Side-chain swaps in a minibinder against superoxide dismutase

A tyrosine on one helix of superoxide dismutase marked the site studied here, a surface where aromatic and aliphatic side chains mingled with both acidic and basic ones.

Target sequence: MRELIEILKEAREELVTPTLTYKNTDLAPVMSKESMDYHFGKLAKGYAKRYNAGEGDDRFNKNGHTLHALFFPQFKKPQGANSPKGQIEAFIKSKFGSYDDLKQEMKEEAMKIQGSGWIFLNNSGNIETIKNHDITGNPKRIIILIDWWEHVWALDYQADKGKYFDNIWRLFDWNVISQRLY

Starting binder, a helical chain of 68 residues: MNKELFRDAFERFKKAVDNPALSNGEKGDAFMALLVRGSPEKRKAYSKLYEELLDGKITAKELLKKLQ

In silico complex, binder last:
Amino acid sequence: MRELIEILKEAREELVTPTLTYKNTDLAPVMSKESMDYHFGKLAKGYAKRYNAGEGDDRFNKNGHTLHALFFPQFKKPQGANSPKGQIEAFIKSKFGSYDDLKQEMKEEAMKIQGSGWIFLNNSGNIETIKNHDITGNPKRIIILIDWWEHVWALDYQADKGKYFDNIWRLFDWNVISQRLY
Amino acid sequence: MNKELFRDAFERFKKAVDNPALSNGEKGDAFMALLVRGSPEKRKAYSKLYEELLDGKITAKELLKKLQ
């Protein structure tokens, strides 16, 4: 009984890379088409592909998929000013005082990350980090997720991860992020 | 091409290949850092090797040997 249950747990639910509402060209100049072709087209899809095939490190691939499946749907084509509105704006003001304060606090915490990982705002208003792809706790608490692996900035920003961080805020689809609050 | 940044990225990749605490994904990212700092000609050649690494056709150690 227990061995069968473990075997059934190891039977793979198929991971499906999300379909994006935008084209790989649409996030330029914040994330170039070349960066999106590698990051989304190869790397992010590769996590699901390897997991579904039982190849590589299962935990790393499943978590890598989960994080990238939260990351890419947050974005839209940048058009004009991009500020939070509605419930997410009120949430940010309540927890941080201002949108600029949120960005500053997240930047400060991101710059403390040694090596590769992620930084996110959770649905309680706290800033958390993830080492590598090592998710702890419930990933549903993530409302704003920022990739802190070198693959995300290397093509477009070389070594300037600070500029990458400053620019990514232009991409956020605040409707998607607001839905994550609840 | 900045030769100093390229050399630094190459040394980081060499160290990553031999580091048992790093996953294959982390080793791949160290190679991606090297790839983007190469000349246009090196980036084209390295892009093929990176795809082979992602597809599991070569290991990071095999990839490093091809660079030396």

All structures and effects on binding described here came from computation rather than experiment.

At the start, the binder's second helix laid Asp29 against target Trp149, Met32 against target Tyr38 and His151, and Val36 against target Ala154 and Leu155. Binder Arg12 and Arg37 both formed salt bridges with target Glu150. Each variant was made by swapping residues in the current lead, the best binder up to that point.

The S47M and L54R variant was predicted to leave the binder less able to bind the target. On the binder's third helix, Ser47 had grazed target Tyr38, and Leu54 had grazed target Lys42 and Arg50. The variant could not be placed reliably. Arginine may have been repelled by those basic neighbours, although the methionine could also have contributed.

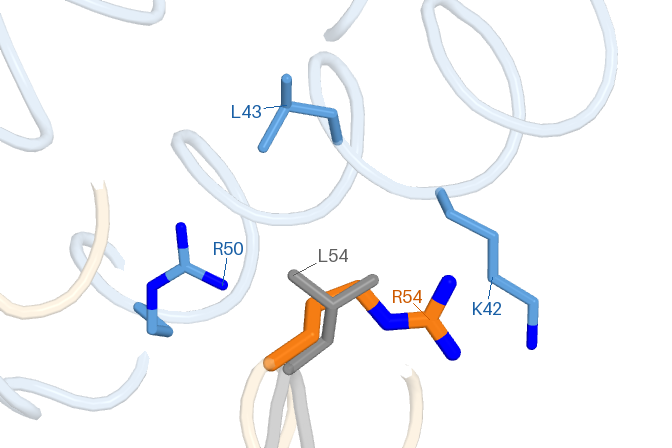
L54R laid onto the earlier pose near target Lys42, Leu43 and Arg50, with the old side chain gray, the new one orange and target residues blue. These views use one predicted model apiece and draw its polar contacts as dashes; the text counts only contacts that most of the models share.

The L54Y variant, set against the current lead, was modelled as an equivalent binder. Tyrosine rested against target Arg50, which leucine had only brushed, but the fuller contact brought no evident benefit. The starting design stayed in place.

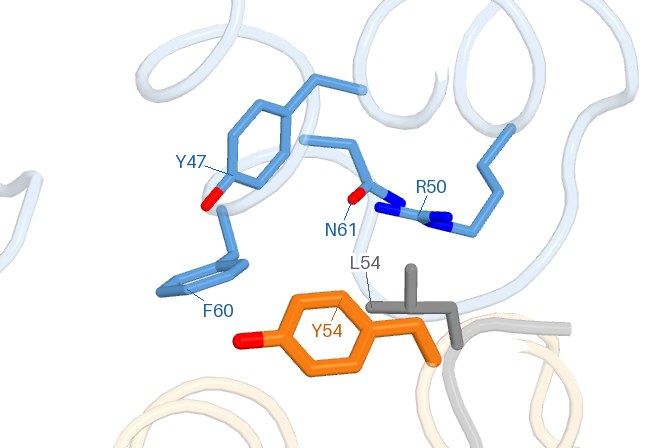
L54Y near target Tyr47, Arg50 and Phe60, with the old binder laid onto the new pose.

Introducing R37L and S47Y gave steady predicted binding. Binder position 37 traded its salt bridge with target Glu150 for nonpolar contact with Ala154, while the new tyrosine leaned on target Lys42. Either the changes offset each other or neither mattered much, and the pair was not kept.

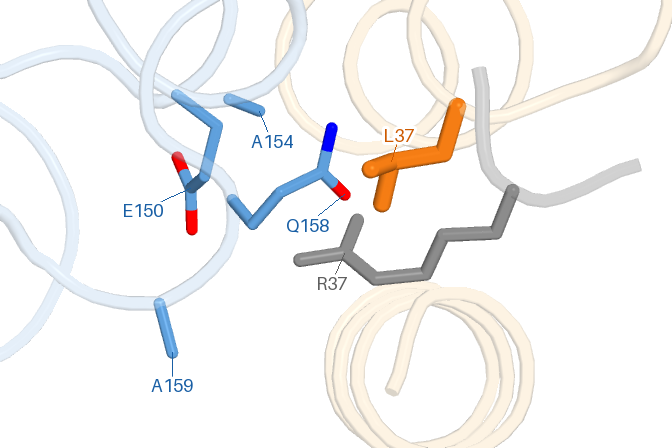
R37L beside target Glu150, Ala154 and Gln158.

With M32F, modelled engagement with the target intensified. Phenylalanine, in the binder's second helix, preserved the methionine's contacts with target Tyr38 and His151 and also reached Leu43. Its broad ring probably filled this largely nonpolar patch more completely. This variant became the current lead.

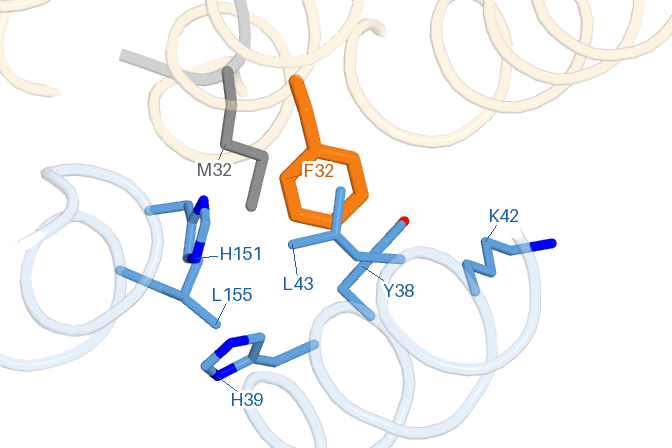
M32F among target Tyr38, Leu43 and His151.

The predicted affinity of the R12K and R37K variant came out behind that of the current lead. Both binder arginines had paired with target Glu150, and Arg37 had also touched target Ala154 and hydrogen-bonded to the backbone of Gln158. No dependable structure emerged. Since lysine preserves the charge, arginine's reach or its forked hydrogen-bonding group may have mattered at one or both positions.

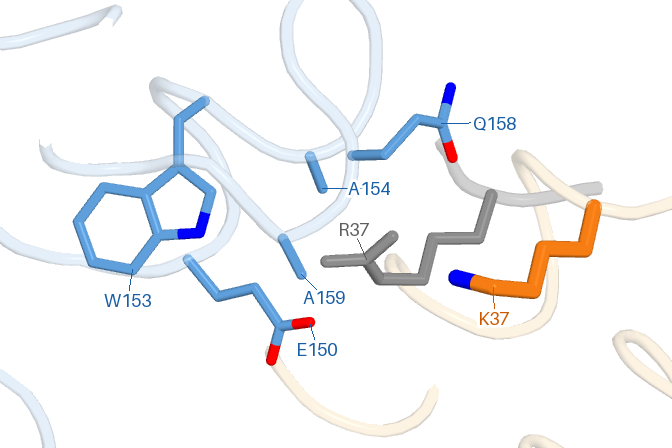
R37K near target Glu150, Ala154 and Gln158.

The D29N swap was computed to leave the binder less able to hold the target. Binder Asp29 had hydrogen-bonded to target Tyr47 while lying against Phe60 and Trp149. Asparagine is nearly the same size but neutral, which suggested that the carboxylate, a stronger hydrogen-bond acceptor, was useful here. The variant's own contacts remained uncertain.

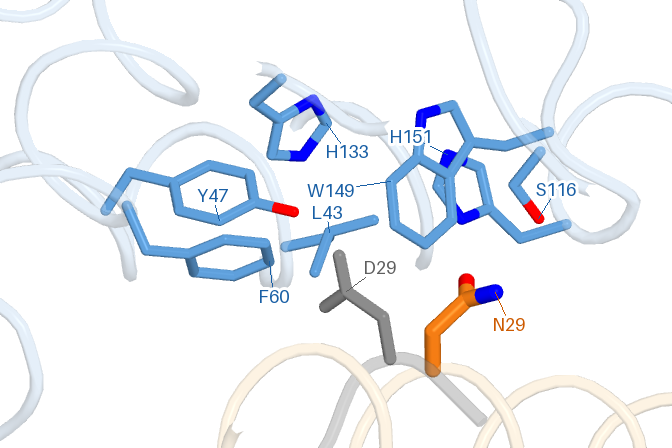
D29N among target Tyr47, Phe60, His133 and Trp149.

The L5H and R37V variant was predicted to be a far weaker binder than the current lead. Leu5, on the binder's first helix, had rested on target Gln158 and Ala159. Histidine is more polar, and valine could reproduce neither the salt bridge nor the hydrogen bond of binder Arg37. Disturbing both contacts around target Gln158 may have been costly, but there was no trustworthy pose to confirm this.

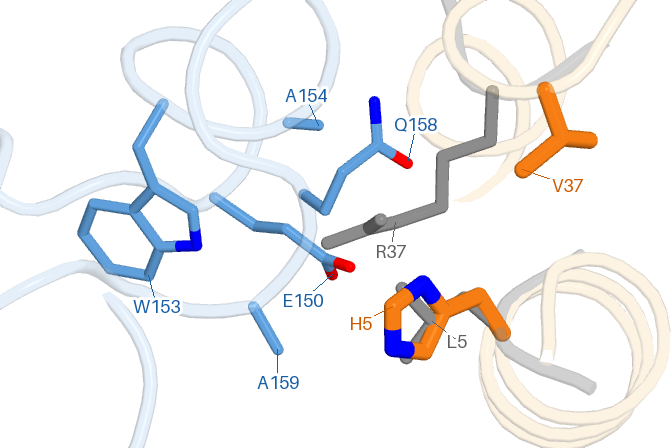
R37V and L5H laid onto the earlier pose near target Glu150, Gln158 and Ala159.

Introducing D29L and R37F loosened predicted binding. Two charged residues of the binder's second helix became hydrocarbons, unable to hydrogen-bond to target Tyr47 or pair with Glu150. The new arrangement was unresolved, but added nonpolar surface apparently did not make up for what was removed.

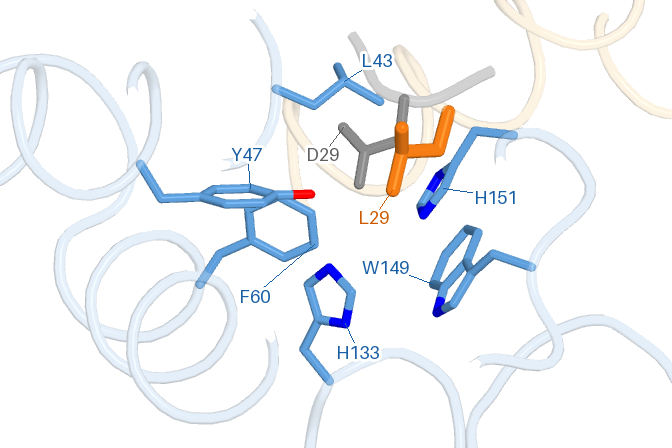
D29L beside target Tyr47, Phe60 and Trp149.

With F32G and R43W, computed engagement faded sharply. Glycine removed the ring that had met target Tyr38, Leu43 and His151, and it also tends to destabilize helices. Tryptophan replaced a third-helix arginine that had bridged to target Glu34 and lain against Tyr38 and Leu155. Either change could explain the decline, and the model settled on no clear placement.

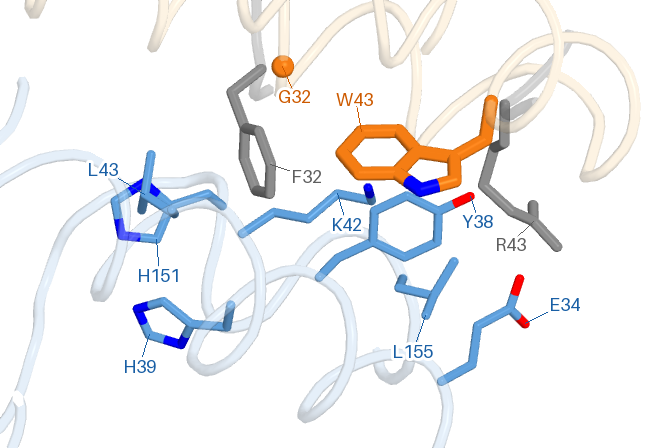
R43W and F32G laid onto the earlier pose near target Glu34, Tyr38, Leu43 and His151.

The predicted affinity of the E51D and L54D variant came out far ahead. Binder Asp51 kept the glutamate's salt bridge with target Lys42. Binder Asp54 formed bridges with target Lys49 and Arg50, where leucine had merely rested on Arg50, and binder Val36 shifted from target Tyr38 to His151. Matching the basic patch with negative charge was a plausible cause, though neither swap was tested alone. Both were carried forward with Phe32 in the current lead.

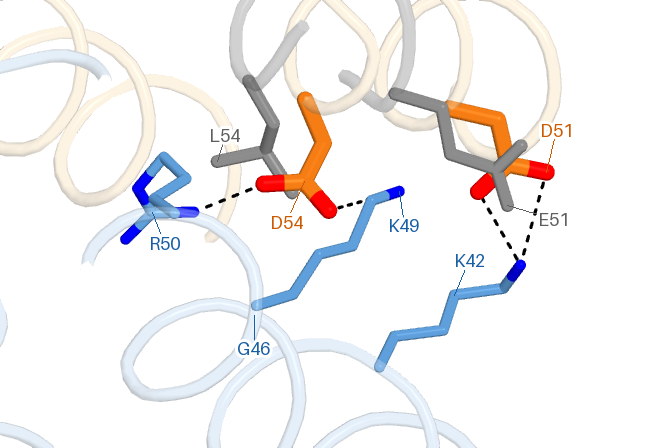
L54D and E51D facing target Lys42, Lys49 and Arg50.

The E26Y and R43H variant was predicted to leave the binder much less able to bind. Tyrosine relieved binder Glu26's like-charge approach to target Asp57, kept contact with Phe60, and reached Asn132 and Trp149. Histidine, however, reduced the salt bridge with target Glu34 to a hydrogen bond and no longer touched Leu155. Binder Tyr50 also left target Lys42. These losses seemingly outweighed the extra packing along the binder's second helix.

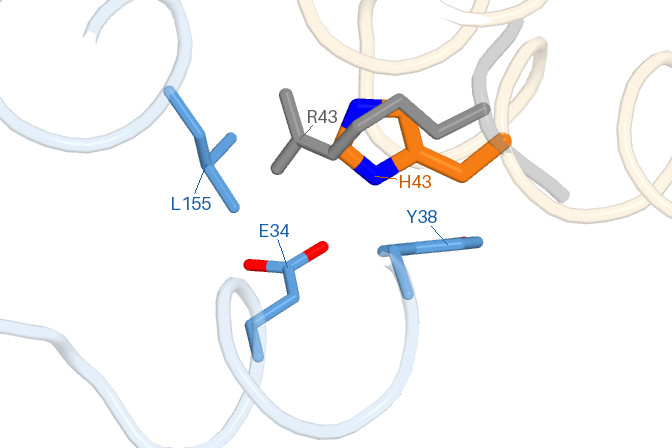
R43H beside target Glu34, Tyr38 and Leu155.

The D29W and R43W variant, set against the current lead, was modelled as a much weaker binder. In the lead, binder Asp29 hydrogen-bonded to target Tyr47 and His133, and binder Arg43 paired with target Glu34. Two bulky, neutral rings probably disrupted these polar links, although their positions could not be established.

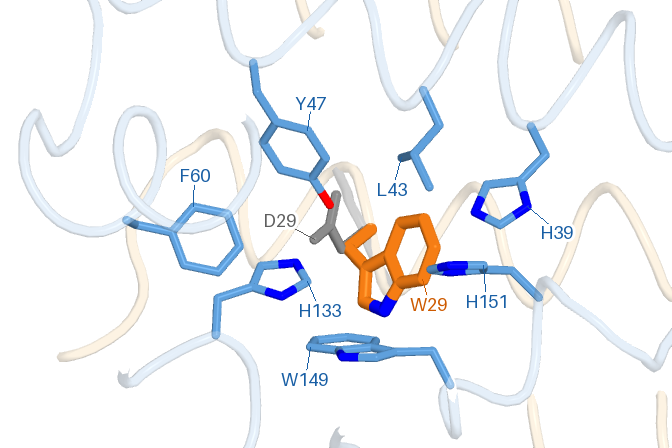
D29W laid onto the earlier pose among target Tyr47, Phe60, His133 and Trp149.

Introducing L35Y and S47M gave much looser predicted binding. Binder position 35 exchanged packing against target Tyr38 for a hydrogen bond to Glu34, while binder position 47 gave up a hydrogen bond to target Lys42 and settled against Tyr38. Despite some gains elsewhere, binder Asp29 lost its packing with target Tyr47 and Phe60, and binder Leu5 left target Ala159. The larger side chains may have disturbed the fit well beyond their own positions.

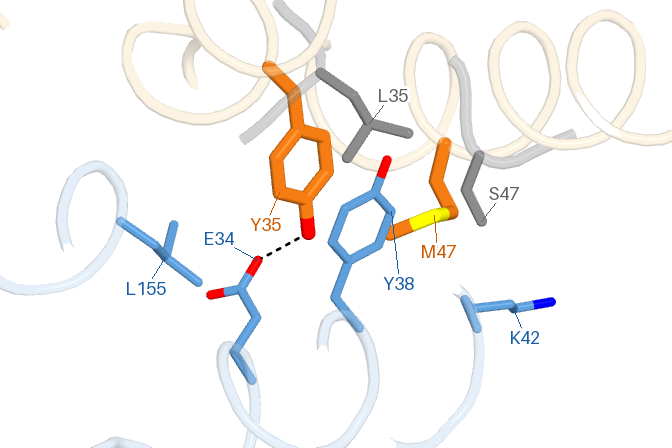
L35Y and S47M near target Glu34, Tyr38 and Lys42.

With F32M and A33I, modelled engagement grew stronger. The restored methionine touched target Tyr38 and Leu43 but not His151. Next to it, isoleucine pressed against target Glu150 and His151, where alanine had scarcely reached Glu150, and binder Val36 moved from target His151 back to Tyr38. Since phenylalanine had earlier outperformed methionine, the preferred residue may have depended on its neighbours, or isoleucine may have more than covered the loss. This variant became the current lead.

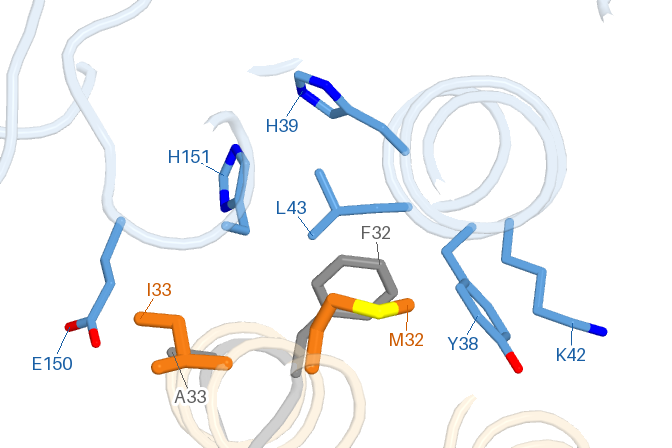
F32M and A33I among target Tyr38, Leu43, Glu150 and His151.

The computed affinity of the L5S and R37K variant came out even. Serine gave up what were now only glancing contacts with target Gln158 and Ala159. Lysine kept the bridge to target Glu150 and the contact with Ala154, but not the backbone hydrogen bond. Binder Ile33 and Val36 also lost some packing, at no apparent net cost. The current lead was retained.

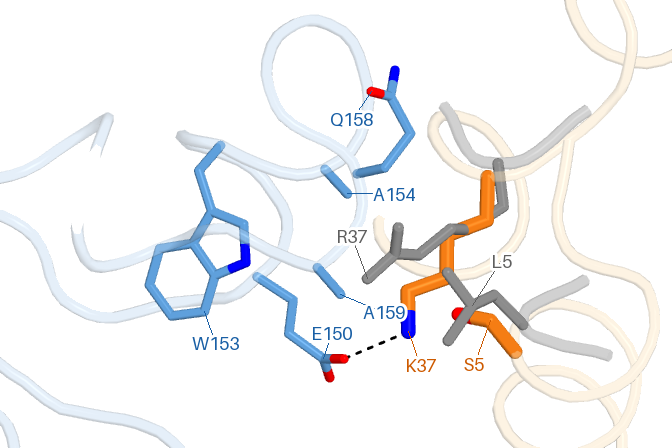
R37K and L5S near target Glu150, Ala154, Gln158 and Ala159.

The L35F and Y50E variant was predicted to leave the binder far less able to bind. Binder Leu35 had lain against target Tyr38, and binder Tyr50 against target Lys42. Each replacement touched both target residues, with glutamate hydrogen-bonding to the tyrosine and bridging to the lysine. Yet the whole binder shifted, its Glu26 moved toward target Ser116 and Trp149, and its Asp29 lost the hydrogen bond to target Tyr47. The local contacts did not explain the decline, but the displacement might.

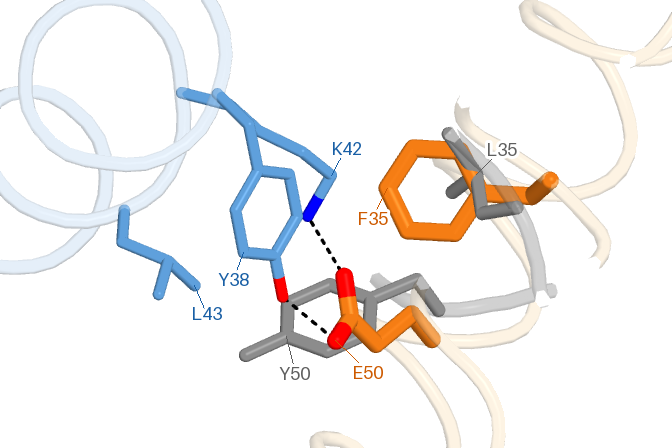
Y50E and L35F near target Tyr38, Lys42 and Leu43, with the old binder laid onto the new pose.

The N2D and L35P variant was computed to be a far weaker binder than the current lead. Binder Asn2, in a loop, had only skimmed target Gln158, whereas binder Leu35 had met target Tyr38 from within the second helix. No credible pose was obtained. Proline's tendency to break helices offered a likely explanation, though the two swaps were not separated.

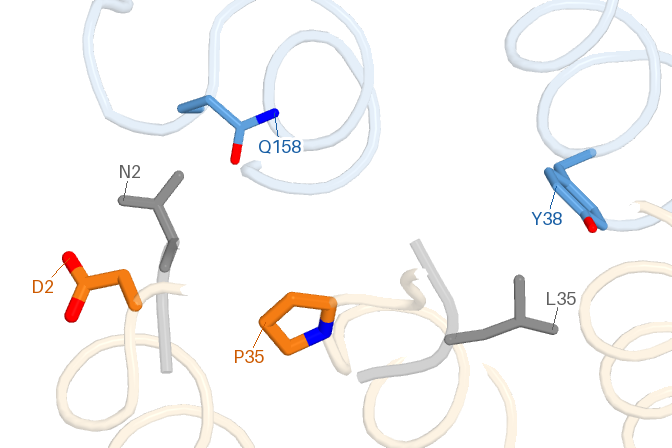
L35P and N2D laid onto the earlier pose near target Tyr38 and Gln158.

The best design overall was the lead produced by F32M and A33I. With position 32 back at methionine, it differed from the start by A33I, E51D and L54D. Its predicted binding was far better, and its interface was modelled with confidence.

Final sequence: MNKELFRDAFERFKKAVDNPALSNGEKGDAFMILLVRGSPEKRKAYSKLYDELDDGKITAKELLKKLQ

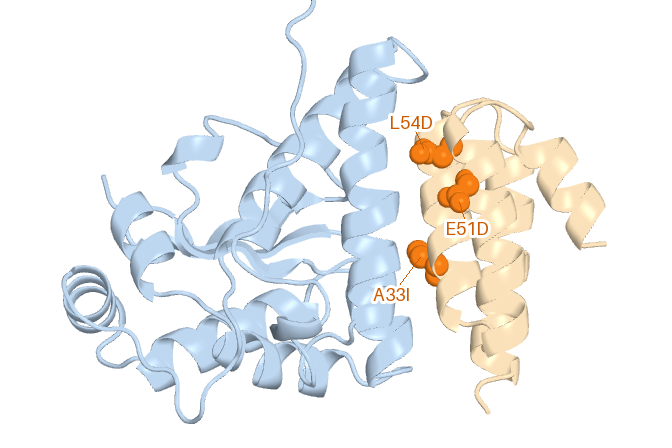
The whole final complex, with the target pale blue, the binder pale orange and the side chains changed by A33I, E51D and L54D as orange spheres.

Taken together, the predictions favored a nonpolar centre bordered by matched charges. In the centre, binder Met32, Ile33, Leu35 and Val36 covered target Tyr38, Leu43, His151 and Ala154, and phenylalanine also served at binder position 32. Around it, binder Asp51, Asp54 and Asp55 met the basic patch of target Lys42, Lys49 and Arg50, with binder Tyr50 lying against the first of these. Binder Arg43 paired with target Glu34, binder Arg12 and Arg37 with target Glu150, and the small carboxylate of binder Asp29 hydrogen-bonded to target Tyr47.

The predictions disfavored replacing binder Asp29, even with asparagine. Other warnings came only from paired swaps: losing binder Arg43, changing both Arg12 and Arg37 to lysine, putting an aromatic ring at position 35, or placing glycine or proline in the second helix. Binder position 37 accepted lysine or leucine in some combinations. Added contacts were favored chiefly when the existing polar links stayed intact.